# Shaping a minibinder against a DUF1573 domain-containing protein

Target, a DUF1573 domain-containing protein from the Terrabacteria group (possibly a single domain of it): MKETDLATLQHLASQYLIRHRSVLDVQSKLNESAARVSRALAHAVASCGCVQIRAERQRFPADVGLGDVRGFLSTHLYGELCERCREALEDEIGTTLFYLAAFCYITGLDLDAILRKERDRVSALGVYHLT

Starting binder, 71 residues: LEEALEELRAAAEKYSDDSQAFYNTYLAFFKAVDEAEGGDGLDYDHDDEEVNQAMVAANQVLTEYYFLYFQ

The predicted pose of the binder on its target:
């Protein structure tokens, strides 16, 4: 049987649950992992300096047409992650994926099926979904 | 670290019309986390629950700020 990467991760996460069998514990770790992703980004900005964040409010002229709004929106992020900050951010995002897989396992959900469902929903809704 | 978190909460009200100032306080909170952990800030104890809970709380403040003021 050919297994997807997410299905493999969920199987691996089930082995992890020997130490973290409570759904409350996994839920807490999931929340904490998202905060660690934020920390990795904050480190890249505040401690490393390879990227900068200019946290200005999104603004556009009053007469901007609907098709032109995207040209005025900012990601707020400037620069490129250095190799070390990239790896740190990738590692923390990977941990978040791991705890999502663990949460799916303990609740009887299928992470790979959820990914496909969300991909299809976003594709069907387009820009309307992203508001 | 508790002090940095309280400063971040106060900043959310103080800087309701200055998102850069708020965000700089948010960064200062995580810089305090780096300093509390030692080293270069990338090799920290993932099992320190007081630090973990403080980081979760900081993200709650960020989320609320964005919803109310940043858009």
């Amino acid at each position: 049987m050919k297994e997807t990467d997410l299905a493999t991760l969920q199987h691996l996460a089930s082995q992890y649950l020997i130490r973290h069998r409570s759904v409350l514990d996994v839920q807490s770790k999931l929340n904490e992992s998202a905060a660690r992703v934020s920390r990795a980004l904050a480190h890249a900005v505040a401690s490393c300096g390879c990227v900068q964040i200019r946290a200005e409010r999104q603004r556009f002229p009053a007469d901007v047409g609907l098709g032109d709004v995207r040209g005025f929106l900012s990601t707020h992020l400037y620069g490129e992650l250095c190799e070390r900050c990239r790896e740190a951010l990738e590692d923390e995002i990977g941990t978040t994926l791991f705890y999502l897989a663990a949460f799916c396992y303990i609740t009887g959900l299928d992470l790979d099926a959820i990914l496909r469902k969300e991909r299809d929903r976003v594709s069907a809704l387009g820009v309307y979904h992203l508001t | 670290l508790e002090e940095a978190l309280e400063e971040l909460r106060a900043a959310a009200e103080k800087y309701s019309d200055d998102s850069q100032a708020f965000y700089n306080t948010y960064l200062a909170f995580f810089k305090a986390v780096d300093e509390a952990e030692g080293g270069d800030g990338l090799d920290y104890d993932h099992d320190d629950e007081e630090v973990n809970q403080a980081m979760v709380a900081a993200n709650q403040v960020l989320t609320e700020y964005y919803f109310l003021y940043f858009q």

The target site is largely helical, spanning N31 to S47 along with R84, A88 and E92, and is edged by loop residues including I53, A55, R57 and H76. The binder meets it with helices 2 and 3 and the loop between them. All structures and binding outcomes here are computed predictions, not measurements. Each mutant is made from, and compared with, the best design so far, called the template.

## 1. F30Y

Problem: Binder F30, in helix 2, packs against target R39 and A42. What does F30Y do?

Solution: The mutant scores above the starting design and becomes the template. Y30 keeps both contacts, extends to target H43 and A46, and hydrogen-bonds to H43 and S47. The added hydroxyl probably helps by reaching polar partners while the ring stays packed. Binder E37 also replaces D34 in a salt bridge with target R39.

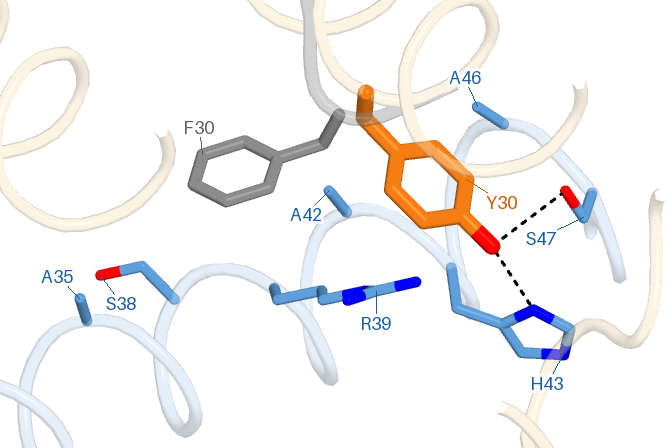
F30Y is shown near target R39, A42, H43 and S47, with the old side chain gray, the new one orange and target residues blue. In every panel, a dashed line is a polar contact in that particular model; the text counts only contacts that most of the models share.

## 2. K31M

Problem: Binder K31, in helix 2, rests on target A46. How does the uncharged side chain of K31M fare?

Solution: It scores below the template, which stays. M31 still touches A46, but binder Y30 loses target H43 and binder Y26 loses target A42. The cost may lie with these neighbors.

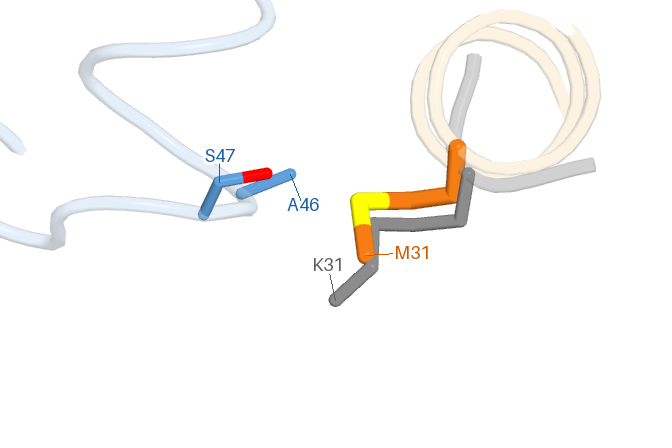
K31M is shown beside target A46 and S47.

## 3. K31Q

Problem: K31Q puts a neutral amide in place of the same binder lysine on target A46. What follows?

Solution: The template is kept, as this mutant scores below it. Q31 holds on to A46, but binder Y30 shifts from target H43 toward A35 and S38, and binder Y26 again leaves target A42. Disturbing these rings is a plausible shared cause.

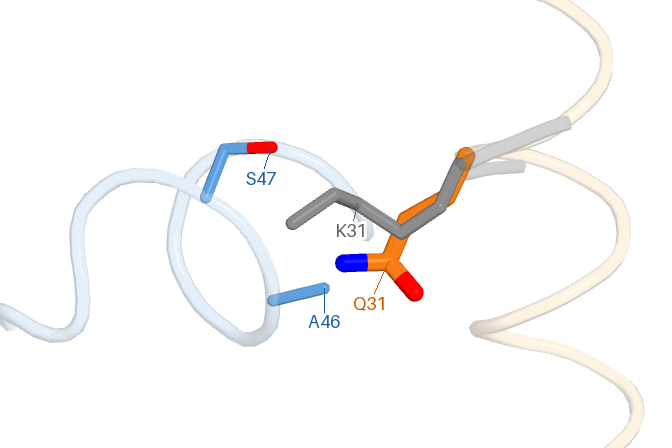
K31Q is shown beside target A46 and S47.

## 4. M55F

Problem: Binder M55, in helix 3, lies against target R39. What is the effect of M55F?

Solution: The mutant scores above the template and replaces it. F55 packs on the same arginine, and its flat, rigid ring may suit that side chain better than flexible methionine. Binder Y30 gains packing on target S47, and the backbone of binder H46 hydrogen-bonds to target R36.

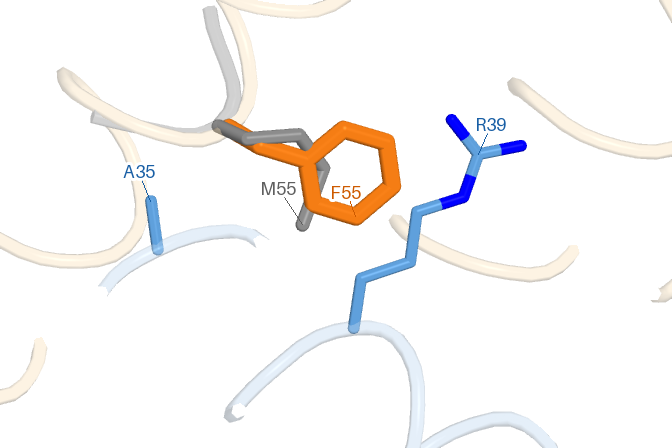
M55F is shown with target A35 and R39.

## 5. D45Q

Problem: Binder D45, in the loop between helices 2 and 3, has no lasting contact with the target. Does D45Q matter?

Solution: It scores far below the template and is dropped. Q45 has no steady partner either, so direct contacts do not explain the result. Binder D43 loses its salt bridge to target R84, and binder H46 its backbone bond to target R36, suggesting that the aspartate helps shape the loop.

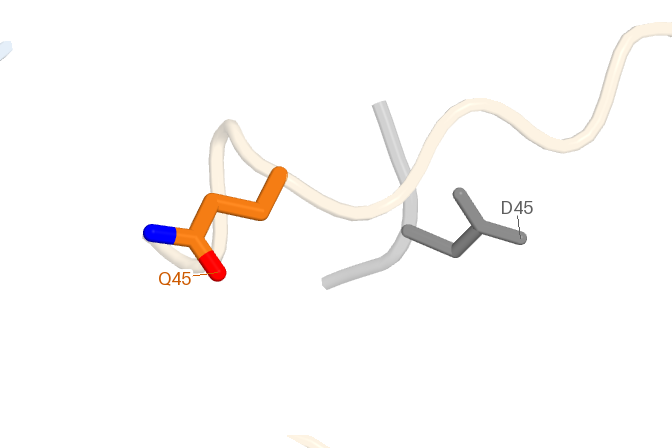
D45Q is shown with the old binder overlaid on the new pose and no target residue near enough to draw.

## 6. L42F, D45Q, L62F

Problem: Binder loop residue L42 packs on target H43, R84 and A88, while binder D45 and helix 3 residue L62 lack steady partners. How do L42F, D45Q and L62F fare together?

Solution: The combination scores far below the template and is discarded. F42 adds target C85, Q45 grazes target R36, and F62 stays unengaged. The same loop bonds break as with D45Q alone, which could account for the fall.

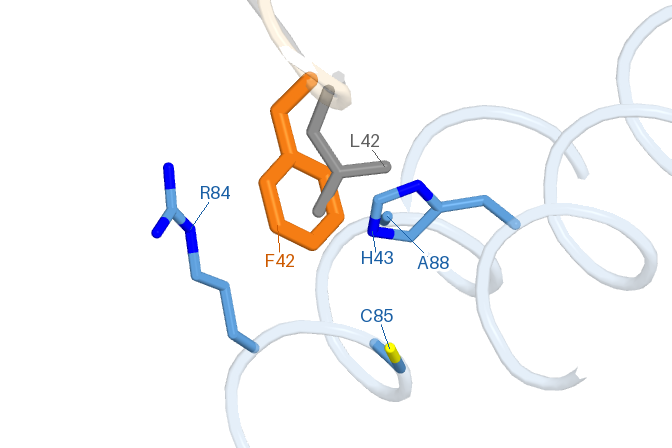
L42F is shown among target H43, R84, C85 and A88.

## 7. Y30K, K31R, H46R

Problem: Binder Y30 covers target R39, A42, H43, A46 and S47, binder K31 touches target A46, and binder loop residue H46 lies on target R36. What comes of Y30K, K31R and H46R?

Solution: The template stands, with this mutant scoring far below it. K30 retains the hydrogen bonds to H43 and S47 but packs less widely, and R31 bonds to the backbone of target A46. R46 forms a salt bridge with target E92 while sitting near the like-charged R36. Lost ring packing and added positive charge may both hurt, though they cannot be separated here.

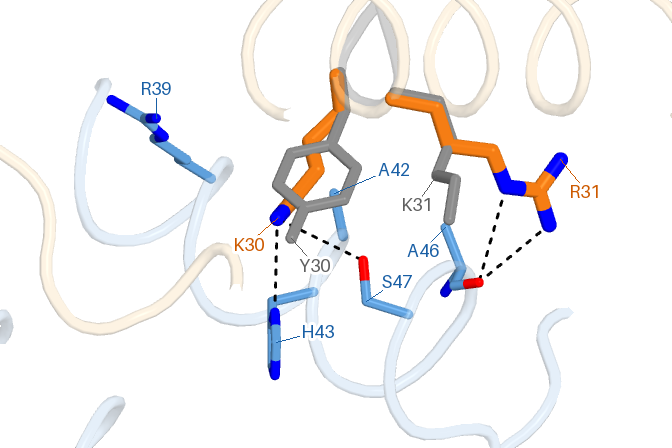
Y30K and K31R are shown with target R39, A42, H43, A46 and S47.

## 8. Y26K

Problem: Binder Y26, in helix 2, packs on target A42 and hydrogen-bonds to the backbone of target S38. What happens with Y26K?

Solution: The mutant scores far below the template and is set aside. It has no reliable predicted pose, so new contacts cannot be described. Lysine probably fills the ring's space poorly and brings positive charge near target R39.

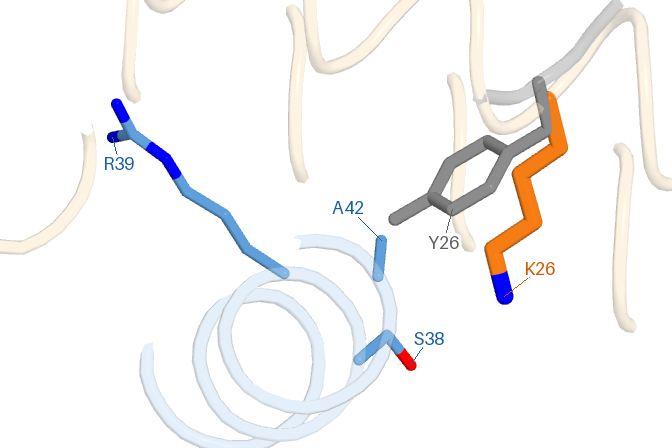
Y26K is shown near target S38, R39 and A42.

## 9. H46D

Problem: Binder H46 packs on target R36 and bonds to it through the backbone. How does the negative charge of H46D fit?

Solution: H46D scores below the template, which is retained. D46 forms a salt bridge with R36 but approaches the acidic target E92, and binder Y44 loses its hydrogen bond to E92. With opposite charges flanking this position, either aspartate or arginine faces a repulsion, which may favor a largely neutral histidine.

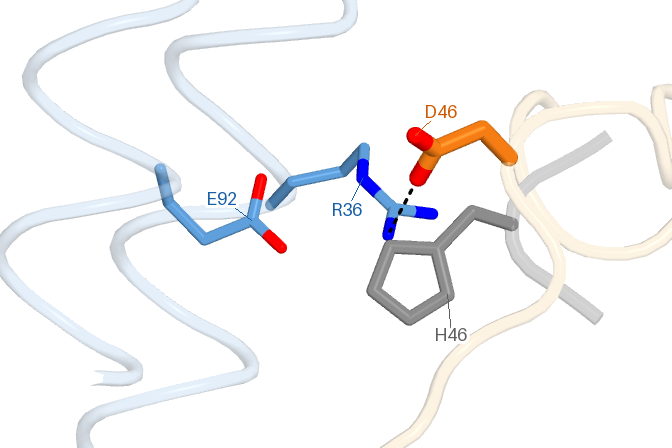
H46D is shown with target R36 and E92.

## 10. G41D

Problem: Binder loop residue G41 only brushes target H43. What does G41D change?

Solution: The result scores below the template and is not kept. D41 finds no steady partner, while binder D43 and Y44 lose their bonds to target R84 and E92, respectively. Glycine may allow a backbone shape that positions these neighbors.

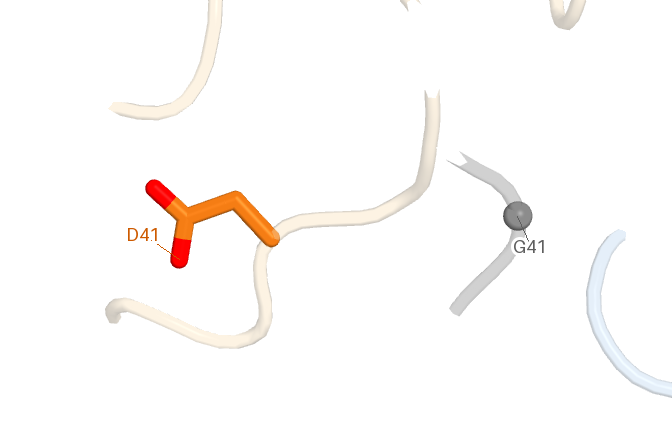
G41D is shown with the old binder overlaid on the new pose and no target residue within drawing range.

## 11. L42F

Problem: Binder L42 sits against target H43, R84 and A88. What does L42F do on its own?

Solution: This mutant scores below the template, so leucine stays. F42 keeps those contacts and reaches target C85, but the salt bridge from binder D43 to target R84 disappears. The larger ring may gain its extra contact by displacing the loop.

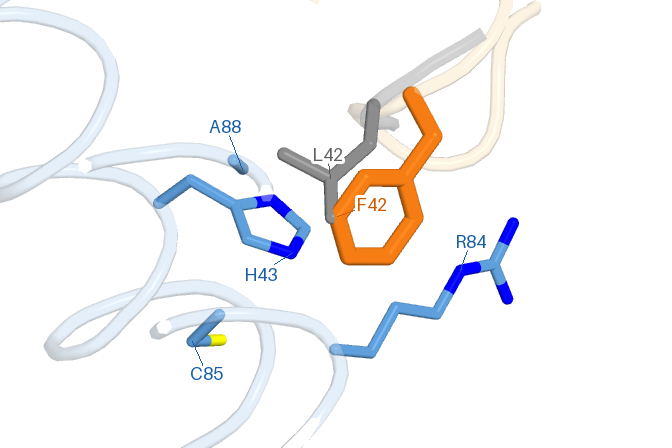
L42F is shown with target H43, R84, C85 and A88.

## 12. L42A, D43E, E49K

Problem: Binder L42 packs on target H43, R84 and A88, and binder D43 pairs with R84. In helix 3, binder E49 pairs with target K29 but lies near the like-charged E32. How do L42A, D43E and E49K perform?

Solution: Together they score below the template and are left behind. A42 of the binder scarcely reaches target H43, and neither E43 nor K49 has a steady partner. A looser loop is a likely cause, although no single substitution can be blamed.

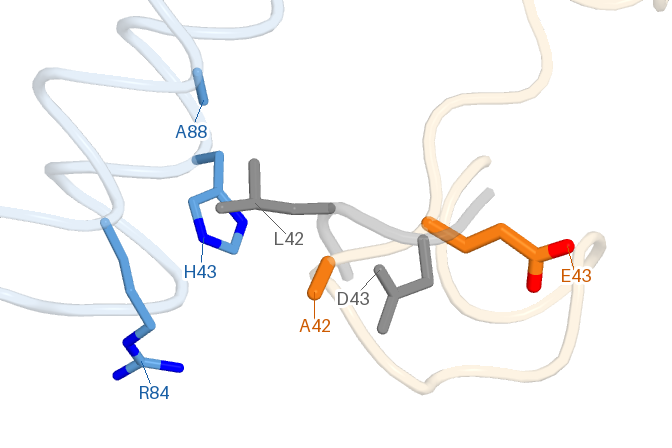
L42A and D43E are shown near target H43, R84 and A88.

## 13. Y30F, L42G, F55L

Problem: Binder Y30 bonds to target H43 and S47, binder L42 packs on target H43, R84 and A88, and binder F55 lies on target R39. What results from Y30F, L42G and F55L?

Solution: The mutant scores far below the template, which carries on. No dependable pose emerges. A hydroxyl, a leucine side chain and an aromatic ring go at once, probably weakening several anchors, with the share of each unknown.

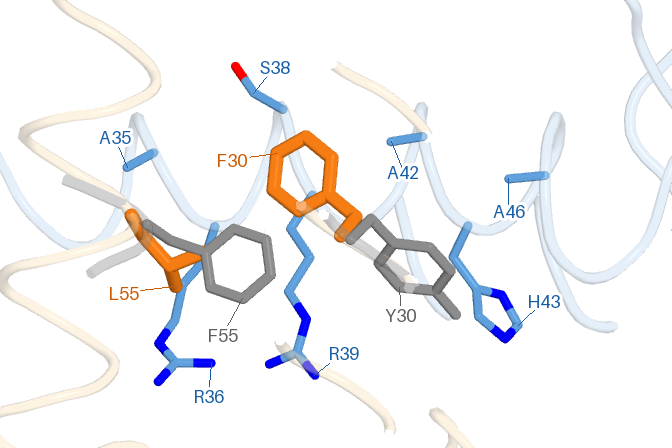
Y30F and F55L are shown with target residues including R39, A42, H43 and A46.

## 14. L1M, K31D, E49K

Problem: Binder L1, at the chain's start, has no steady target contact. Binder K31 rests on target A46, and binder E49 lies by target K29 and E32. What do L1M, K31D and E49K do?

Solution: This mutant scores above the template and takes its place. M1 and K49 have no lasting partners, and D31 only skims A46. Elsewhere, binder D17 gains a salt bridge with target R57, and binder Y69 packs on that arginine. Relief of repulsion from E32, or an acid at position 31 facing a basic site, may help. Neither is isolated, and E49K also appears in mutant 12, which scores below its template.

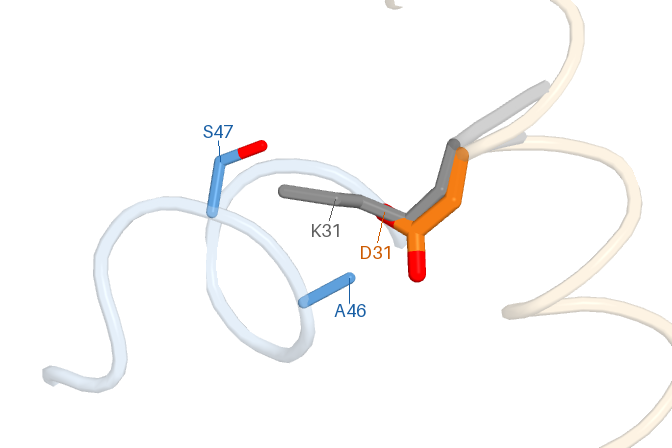
K31D is shown beside target A46 and S47.

## 15. Y23V

Problem: Binder Y23, in helix 2, packs on target I53. How does the smaller side chain of Y23V fare?

Solution: It scores far below the template and goes no further. V23 touches target I53 and A55, but binder D17 and Y69 lose target R57, and binder Y30 loses its hydrogen bond to target S47. The bulky ring may be needed to seat helix 2.

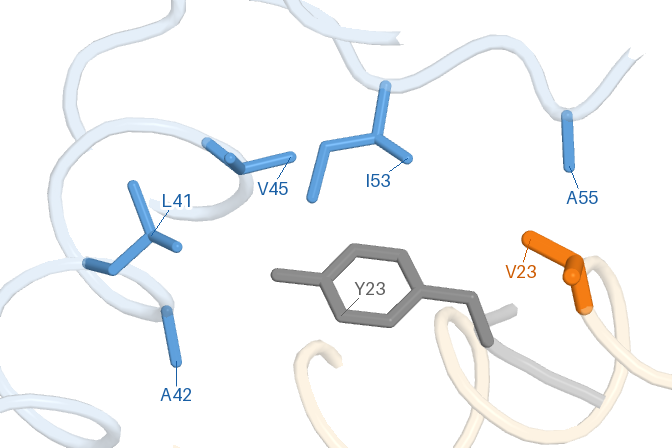
Y23V is shown with target L41, A42, V45, I53 and A55.

## 16. Q20L

Problem: Binder Q20, in helix 2, hydrogen-bonds to the backbone of target I53 and A55 and packs on R54 and A55. What is the effect of Q20L?

Solution: The template remains, since Q20L scores below it. L20 makes only glancing contact with these residues. Leucine has no side-chain amide, which probably leaves the target loop's backbone groups without a partner.

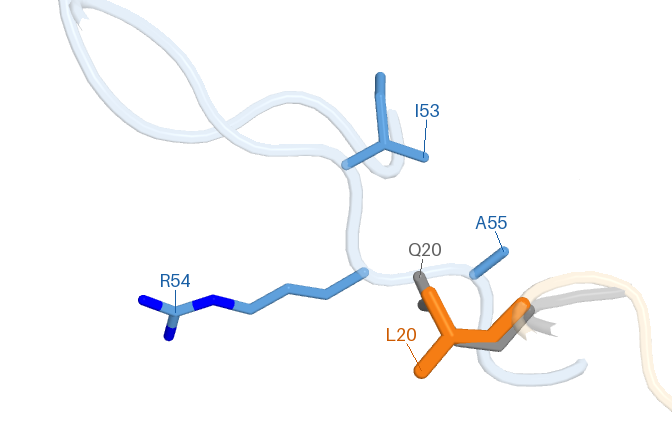
Q20L is shown against target I53, R54 and A55.

## 17. Y23H, F55I, V56K

Problem: Binder Y23 packs on target I53, binder F55 on target R39, and binder V56, in helix 3, on target E32. How do Y23H, F55I and V56K fare?

Solution: The mutant scores far below the template and is not adopted. Its pose is too uncertain to read. Shrinking Y23 and losing the F55 ring are plausible costs, but the three effects cannot be told apart.

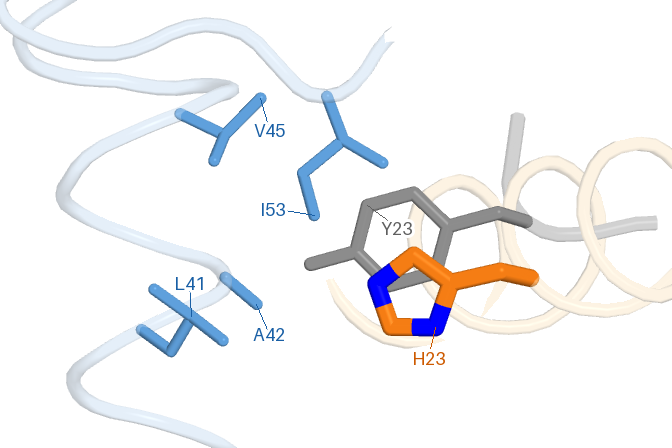
Y23H is shown near target L41, A42, V45 and I53.

## The final design

The best design overall is mutant 14: MEEALEELRAAAEKYSDDSQAFYNTYLAFYDAVDEAEGGDGLDYDHDDKEVNQAFVAANQVLTEYYFLYFQ

It carries L1M, F30Y, K31D, E49K and M55F, scores far above the starting design, and has a confidently predicted interface.

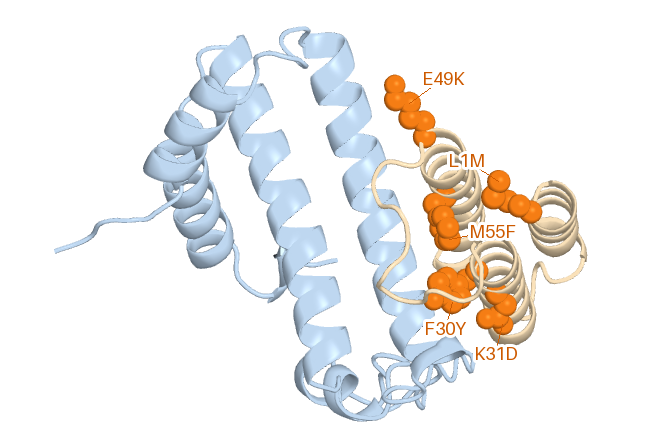
The final complex is shown with the target pale blue, the binder pale orange and side chains that differ from the start as orange spheres.

## What this target wants from a binder

The predictions favor aromatic side chains along the target helix. Binder Y26 and Y30 cover target A42, with the Y30 hydroxyl reaching H43 and S47, and binder F55 lies on target R39. Binder L27 adds nonpolar packing on target A42, V45 and A46, though it is never varied. At the target loop, the predictions favor a large ring at binder position 23 against I53 and an amide at position 20 for backbone hydrogen bonds.

The binder's own loop fares best unchanged, with G41, a mid-sized L42, an acidic D45 and a largely neutral H46 facing target R36. Binder acids D17 and E37 meet target R57 and R39 in the final model, while D31 and K49 are supported only in combination with L1M.

The predictions disfavor lysine at binder position 26, valine at 23, leucine at 20, and methionine or glutamine at 31. They also caution against a new salt bridge or extra packing that comes at the expense of the loop's existing contacts.